The starting design is a 120-residue nanobody modelled against an addiction module antidote protein of the HigA family. It lies across a patch of target helices and loops, using CDR2, CDR3 and part of its framework. Every structure and binding outcome here comes from prediction, and nothing has been measured.

Target sequence: MTDFTTFETPAPHPGEHLREDYLPDYGLTAGALARAMGLKDRTRIERLIREKQPVTADTALRLARVFGTSADFWINLQTTHDLSKAAIAARDDLAKIQPLAPR

Starting nanobody: EVQLVESGGGLVQPGGSLRLSCAASGFTSSIIAMAWFRQAPGKEREFVAESARGESLEYGASVVGRFTMSRDDSKNTVYLQMNSLRAEDTAVYYCAAESSSYRPGLFGYWGQGTLVTVSS

Co-folded model of the target and the binder:
């Protein structure tokens, strides 16, 4: 179980992995990846690699097919990014919340 | 036989300009996209520019505003105008093509590359 209270900076956005690793490794442009994924144009990929949009379930499924990963791989990167970011922003407020009795 | 032949590389001073050409021949299927990539020694291949059917031009972040891609369909040739060159632009520049005979998104054809050296 990841302890999100220890993050000092957010975990990487999935778009960073796509931009820095996957596109260069496969010799792909954003347009080429969009075509490989069956998208109408490159806008979704451009927004993703600029970290301006999250990986949705549809995007995760398509990326998994193209790159031979699981869809969960992409969703988990997004979830870890989102949780780490939220935990940093709300650290003091979260610390005030008292747990109920253990089950 | 499908061929992509790059030309126009050379030695240039920082701040200078070069124009690269890539002549395509031998294609029997539609060309979906043509792109420029570059690779410096010891580094991963880097996207530079792409012209794809029905889409606006796409540029890599490191070159946007300085490089311009264009196309001459009558000569089946694409060009890369490189302005405001910097030492970090030193690389072998490759032309690549995606044809309709390959799976979508696959650059299945590559030229041999042309060397650009930016040095004072």
């Amino acid at each position: 179980m990841t302890d999100f209270t220890t993050f000092e900076t957010p975990a990487p956005h999935p778009g960073e992995h796509l931009r820095e690793d996957y596109l260069p490794d496969y010799g792909l442009t954003a347009g080429a990846l969009a075509r490989a994924m069956g998208l109408k144009d490159r806008t979704r990929i451009e927004r993703l690699i600029r970290e301006k949009q999250p990986v949705t379930a549809d995007t995760a499924l398509r990326l998994a097919r193209v790159f031979g990963t699981s869809a969960d791989f992409w969703i988990n990167l997004q979830t870890t990014h989102d949780l780490s970011k939220a935990a940093i922003a709300a650290r003091d407020d979260l610390a005030k919340i008292q747990p109920l009795a253990p089950r | 036989e499908v061929q992509l032949v790059e030309s126009g590389g050379g030695l240039v001073q920082p701040g200078g300009s070069l124009r690269l050409s890539c002549a395509a021949s031998g294609f029997t299927s539609s060309i979906i996209a043509m792109a420029w990539f570059r690779q410096a020694p010891g580094k991963e291949r880097e996207f530079v520019a792409e012209s794809a059917r029905g889409e606006s031009l796409e540029y890599g972040a490191s070159v946007v505003g300085r490089f311009t891609m264009s196309r001459d369909d009558s000569k089946n040739t694409v060009y890369l105008q490189m302005n405001s060159l910097r030492a970090e632009d030193t690389a072998v520049y490759y032309c690549a093509a995606e044809s309709s005979s390959y799976r979508p998104g696959l650059f299945g054809y590559w030229g041999q590359g042309t060397l650009v050296t930016v040095s004072s």

Residues are numbered sequentially along each chain, not by an antibody scheme. Binder F47, E50 and F107 gather around target T29, and binder F37 rests against target G27. Two target arginines supply positive charge: R35 pairs with binder E50, E55 and E98, while R42 meets the binder's CDR2 from E55 to E58. Binder E44 and E58 sit near like charges, target D25 and E46 respectively. Each variant is made from, and compared with, the best design so far, called the parent sequence.

The first variant is S56D in CDR2, where serine hydrogen-bonds to target R42 through both backbone and side chain. The substitution is predicted to be neutral, and the parent sequence stays. Aspartate keeps only the backbone bond and forms no salt bridge, so an acid beside an arginine is no guarantee of a gain.

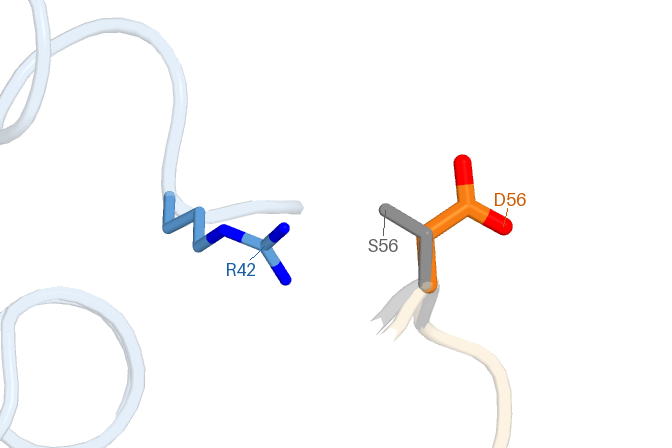
S56D beside target R42, with the old side chain in gray, the new one in orange and the target in blue. Throughout, dashed lines are the polar contacts of just the one model drawn; the text goes by what most predictions agree on, which may be fewer bonds.

L57I/E58I changes the next two CDR2 residues. The backbone of L57 bonds to target R42, while E58 lies against target A30 and R42 and hydrogen-bonds to the backbone of A30 and G31. The pair is predicted to weaken binding. I57 only grazes R42, and I58 touches the arginine without any of glutamate's hydrogen bonds. Either substitution could be responsible.

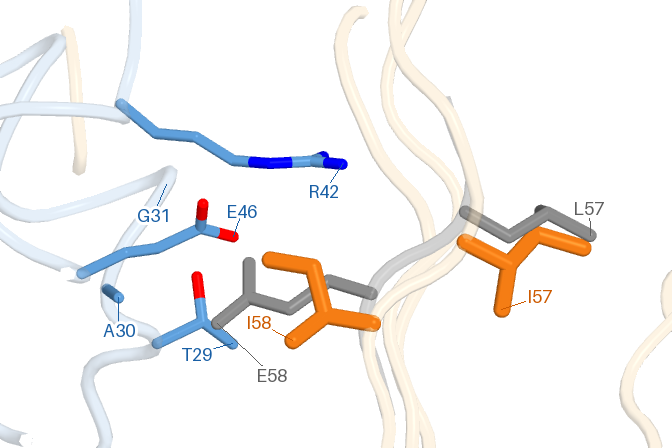
L57I/E58I with target T29, A30, G31, R42 and E46.

E58I alone replaces the glutamate that reaches target A30 and G31, leaving binder L57 in place. The predicted effect is negative. Isoleucine again contacts only target R42, and L57 loses its backbone bond despite being unchanged. Removing the acid is thus enough to do harm, perhaps because it also steadies the neighboring backbone.

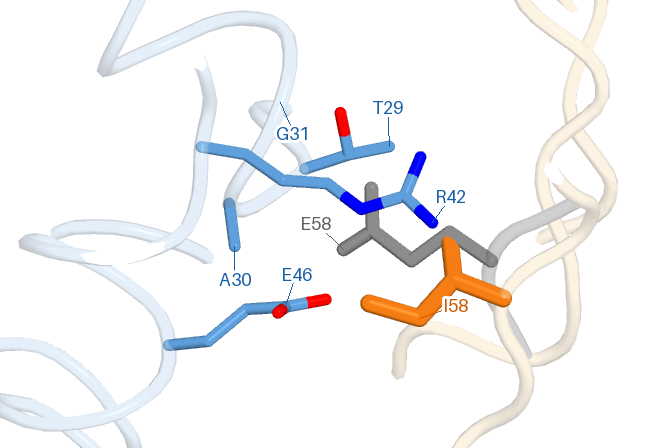
E58I with target T29, A30, G31, R42 and E46.

A35M/L57W enlarges a CDR1 alanine that brushes target T29 and the CDR2 leucine whose backbone meets target R42. It is predicted to be strongly deleterious. No reliable binding arrangement emerges, so new contacts cannot be assigned. Crowding at either position is plausible.

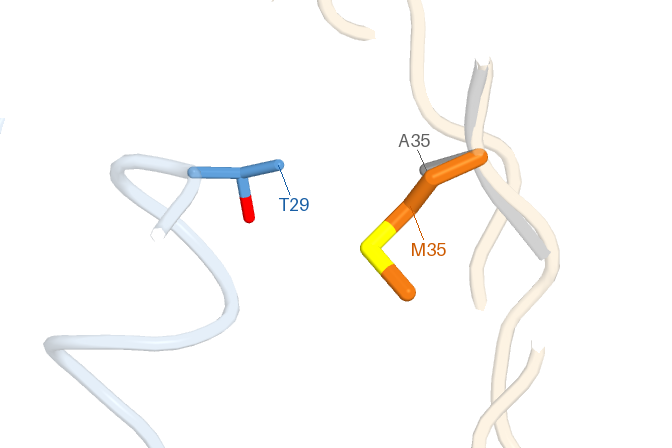
A35M near target T29, with the variant laid onto the parent's pose.

In CDR3, E98W/G105L replaces a salt-bridge partner of target R35 and a glycine lightly touching target L28, A32, R35 and A36. Binding is predicted to weaken greatly, and the nanobody's placement becomes uncertain. Lost charge pairing and added bulk could both contribute.

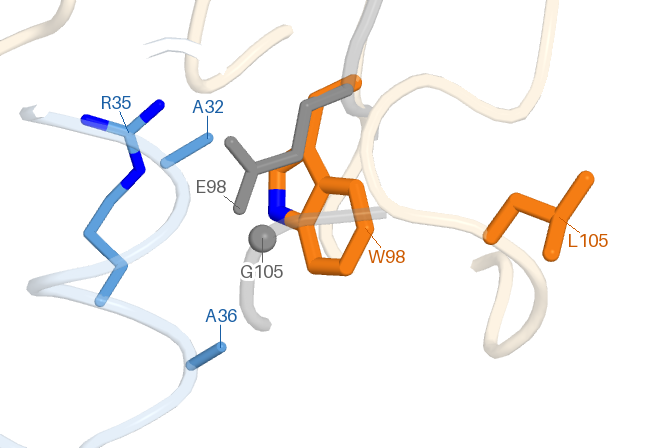
E98W/G105L overlaid on the parent's pose, with target A32, R35 and A36.

A33I/L57Y alters a CDR1 alanine at the edge of target R35, together with the leucine bonded to target R42. The predicted effect is strongly negative, with no dependable model of the complex. As in A35M/L57W, a larger CDR1 residue accompanies an aromatic at binder position 57, and their effects cannot be separated.

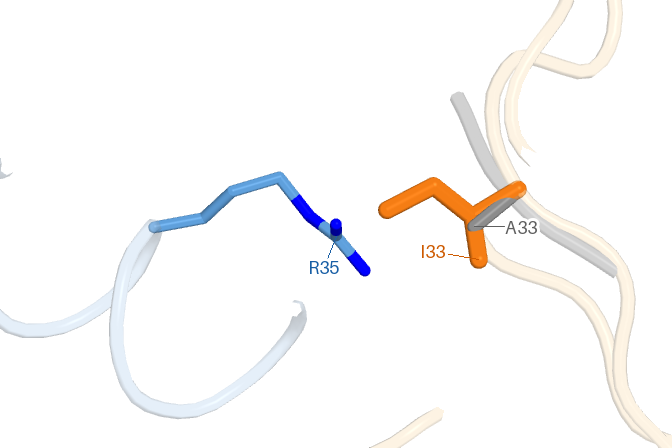
A33I near target R35, with the variant placed in the parent's pose.

Y102G/R103P changes two CDR3 residues that have no persistent contact with the target. This variant is predicted to strengthen binding and becomes the parent sequence. Neither new residue makes a lasting contact either, so direct interactions do not explain the gain. Glycine permits unusual backbone angles and proline restricts them, and together they may favor a loop shape suited to the interface.

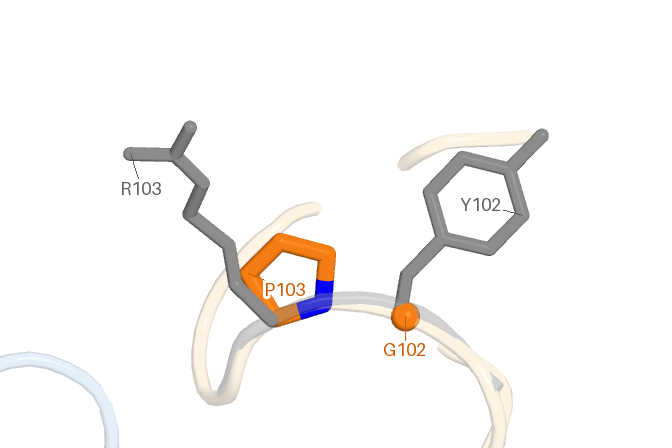
Y102G/R103P, with no target residue close enough to be drawn.

On this background, S56F puts an aromatic ring in place of the serine that bonds to target R42. It is predicted to be deleterious. The backbone bond survives and the side-chain bond disappears. Since aspartate gives up that same bond without penalty, the ring's size or hydrophobicity is the likelier cause.

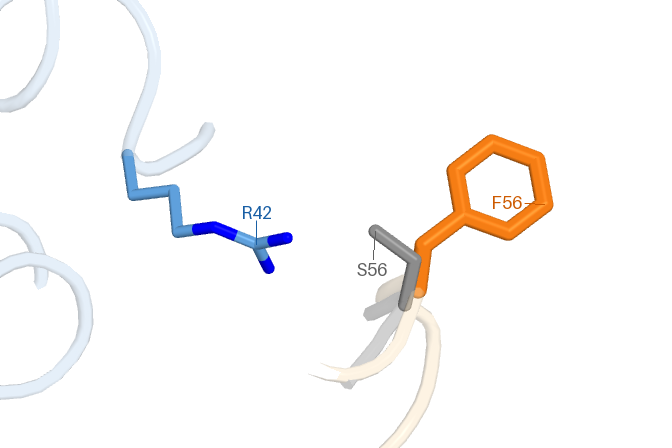
S56F beside target R42.

F107Y adds a hydroxyl to the CDR3 ring that rests on target T29 and A32. It is predicted to weaken binding. Tyrosine only skims target T29, A32 and R35, while binder E55 gives up its salt bridge with R35 and contacts target D41. The site may lack room for the hydroxyl, or a partner for it, which would unseat the ring.

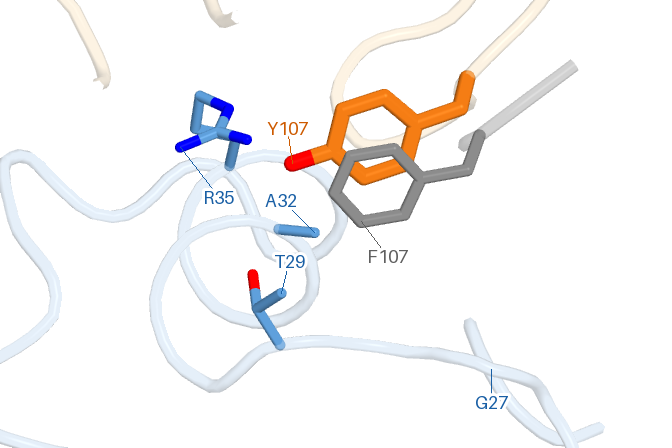
F107Y with target G27, T29, A32 and R35.

A33L/E50L replaces the alanine bordering target R35 and a CDR2 glutamate that sits against target T29, hydrogen-bonds to it and pairs with R35. The predicted effect is strongly negative, and the complex cannot be modelled with confidence. Leucine can make neither of glutamate's polar interactions, although bulk at binder position 33 may also matter.

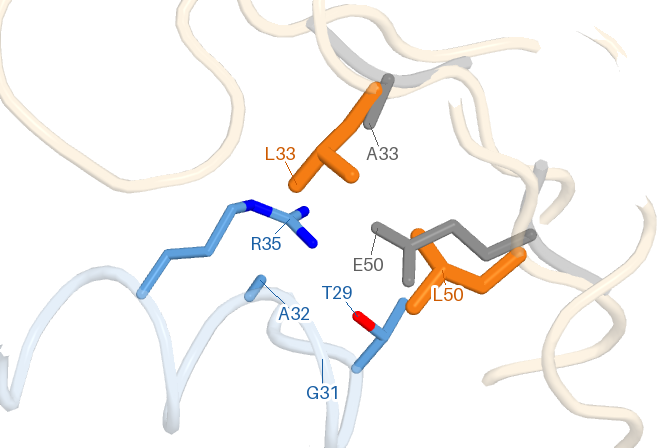
A33L/E50L laid onto the parent's pose, with target T29, G31, A32 and R35.

E50Y changes only that glutamate, the link between target T29 and R35. It is predicted to weaken binding sharply, leaving no well-defined pose. Tyrosine can hydrogen-bond but is large and uncharged, which suggests that this position needs a carboxylate in a fairly confined space.

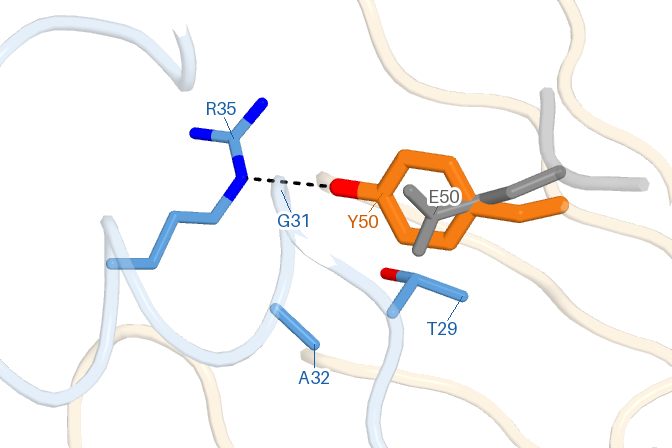
E50Y with target T29, G31, A32 and R35.

F107K exchanges the ring covering target T29 and A32 for a flexible, positively charged chain. The substitution is predicted to be highly deleterious, and no trustworthy placement results. Lysine probably sacrifices the flat nonpolar contact while bringing a like charge toward target R35.

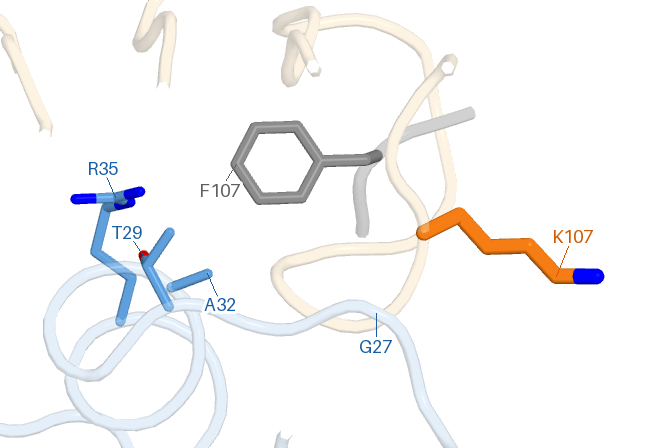
F107K with target G27, T29, A32 and R35.

G105D introduces an acid where CDR3 passes lightly over target L28, A32, R35 and A36. Predicted binding falls steeply, and the bound orientation is unresolved. Although R35 offers an opposite charge, the loop may approach this helix too closely to accommodate a side chain.

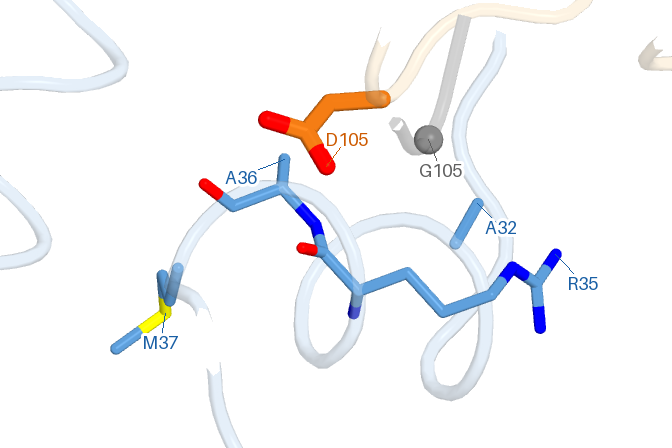
G105D superimposed on the parent's pose, with target A32, R35, A36 and M37.

P103T/L106R replaces the recently acquired proline and a nearby CDR3 leucine, neither in regular contact with the target. The predicted effect is strongly negative, with no convincing complex. The contacts offer no explanation. A changed loop shape is one possibility, and added positive charge near an arginine-bearing surface is another.

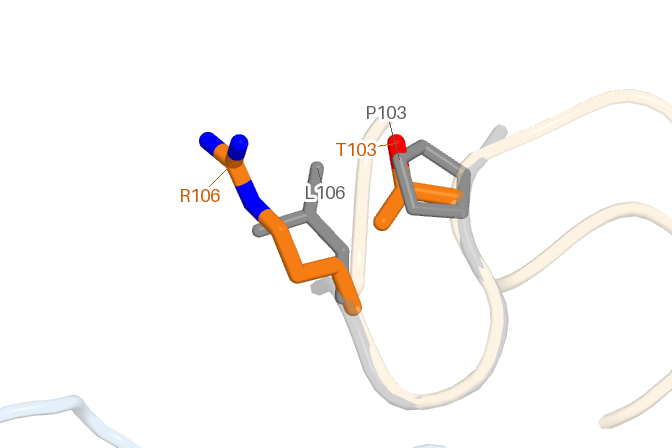
P103T/L106R, with no target residue near enough to show.

P104S replaces the CDR3 proline that leans against target R35. It is predicted to weaken binding. Serine still lies against the arginine, so the loss may reflect proline's rigidity or its nonpolar ring surface.

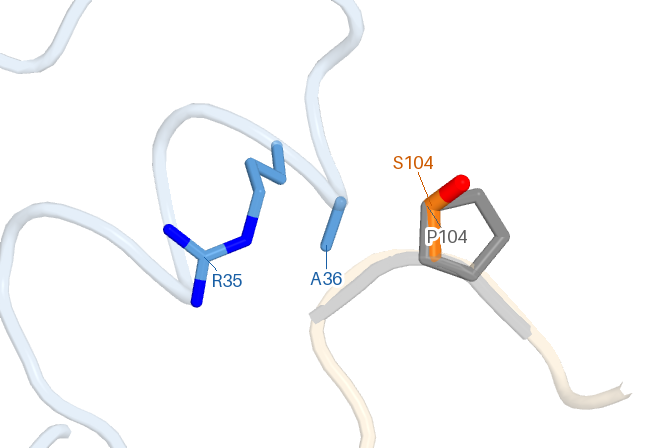
P104S with target R35 and A36.

E58D shortens a CDR2 acid by one methylene group. In the current parent sequence, E58 bonds to the backbone of target A30 and G31, contacts A30 and R42, and also forms a salt bridge with R42. The substitution is predicted to be beneficial and is carried forward. Aspartate keeps the contact and salt bridge with R42 and remains near target E46, but releases A30 and G31. Elsewhere, binder framework residues F37 and W110 gain contacts with target T29 and G27 respectively, and binder E55 loses its bridge to target R35.

The shorter acid may let the framework settle closer. The result also suggests that E58I suffers more from losing its charge than from losing the bonds to A30 and G31, and that the broken E55 bridge need not explain F107Y.

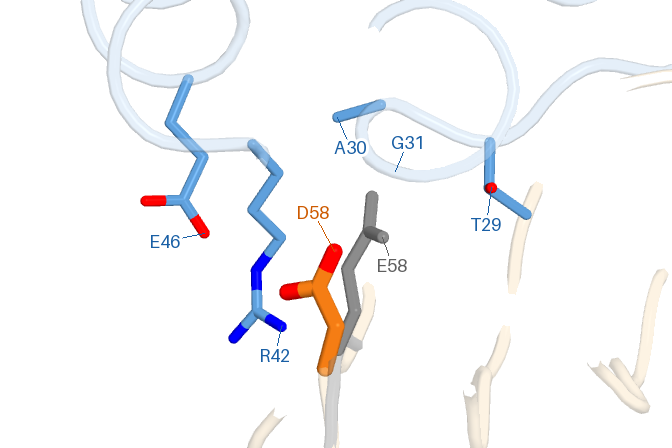
E58D with target T29, A30, G31, R42 and E46.

G105L, now without E98W, replaces the glycine that skirts target L28, A32, R35 and A36. It is predicted to be strongly deleterious, and the nanobody has no clear position on the target. Leucine and aspartate differ in chemistry yet fare alike here, pointing to a need for glycine's small size or backbone freedom.

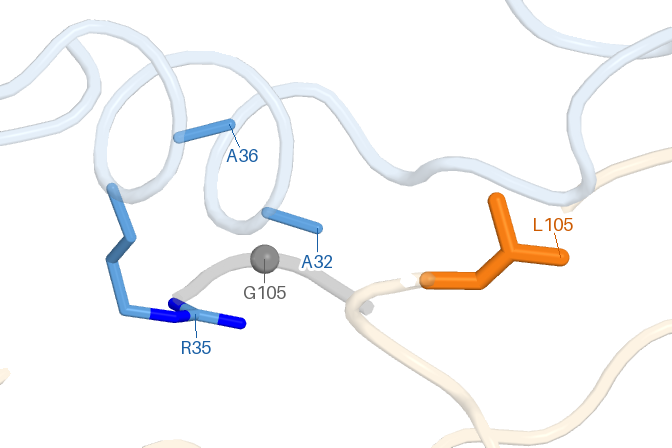
G105L laid onto the parent's pose, with target A32, R35 and A36.

E50P/G105D removes the acid linking target T29 and R35 and adds one at the glycine beside target A32 and A36. Binding is predicted to weaken greatly, with no reliable structure to inspect. G105D is already damaging by itself, so proline's share is unknown, though it cannot reproduce glutamate's polar bonds.

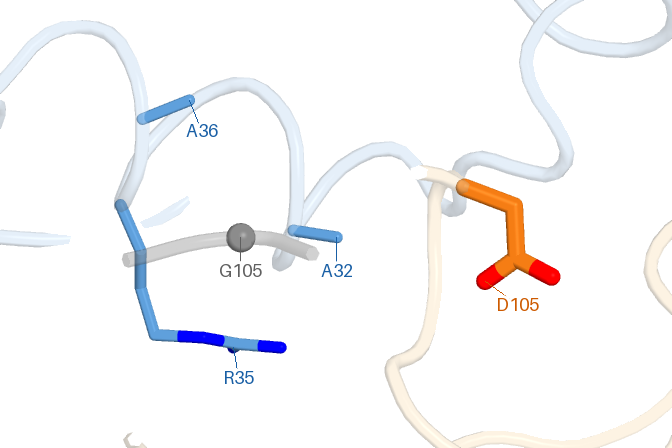
G105D with target A32, R35 and A36, the variant overlaid on the parent's pose.

A33L/F107N enlarges the alanine next to target R35 and puts a small amide in place of the ring on target T29 and A32. The predicted effect is strongly negative, and the binding mode is uncertain. Loss of the ring's fit would agree with the other substitutions at binder position 107, but A33L may contribute.

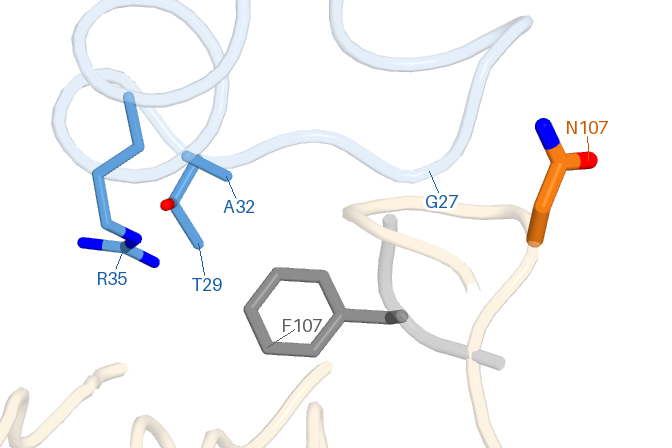
F107N with target G27, T29, A32 and R35, the variant placed in the parent's pose.

The best design overall is Y102G/R103P/E58D. It is predicted to bind far better than the starting nanobody, and its interface is modelled with moderate confidence.

Final sequence: EVQLVESGGGLVQPGGSLRLSCAASGFTSSIIAMAWFRQAPGKEREFVAESARGESLDYGASVVGRFTMSRDDSKNTVYLQMNSLRAEDTAVYYCAAESSSGPPGLFGYWGQGTLVTVSS

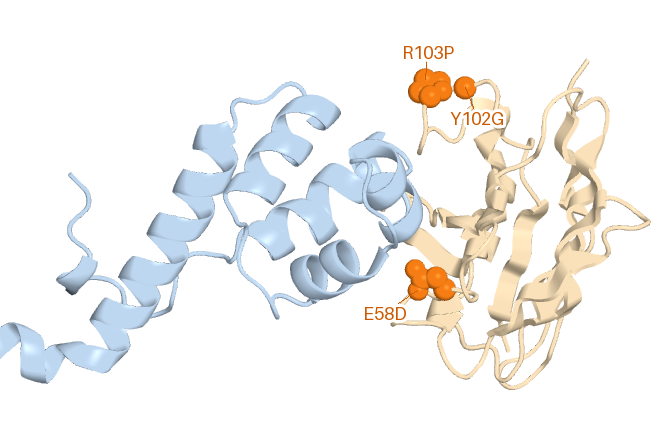
The whole final complex, with the target in pale blue, the binder in pale orange and the side chains changed by Y102G/R103P/E58D as orange spheres.

Against this target, the predictions favor acids facing the two arginines and aromatic rings over the stretch from G27 to A32. Target R35 is held by binder E50 and E98, with P104 alongside. The evidence for glutamate is clearest at E50, which also bonds to target T29. Target R42 is met by binder E55, S56, the backbone of L57 and an acid at position 58, preferably aspartate. Binder position 107 favors phenylalanine, even over tyrosine. Framework F37, F47 and W110 complete the aromatic surface, and binder R45 bonds to the backbone of target P24 and D25, although no variant tests these residues.

In the binder's CDR3, the predictions favor G102 with P103, proline at 104 and glycine at 105, probably for loop shape and close approach. They disfavor a side chain at 105, loss of the acid at 50 or 58, a bulky ring at 56, and a polar or charged replacement at 107. Larger residues at binder positions 33 and 35, aromatics at 57 and arginine at 106 also warrant caution, though they are tested only alongside other substitutions.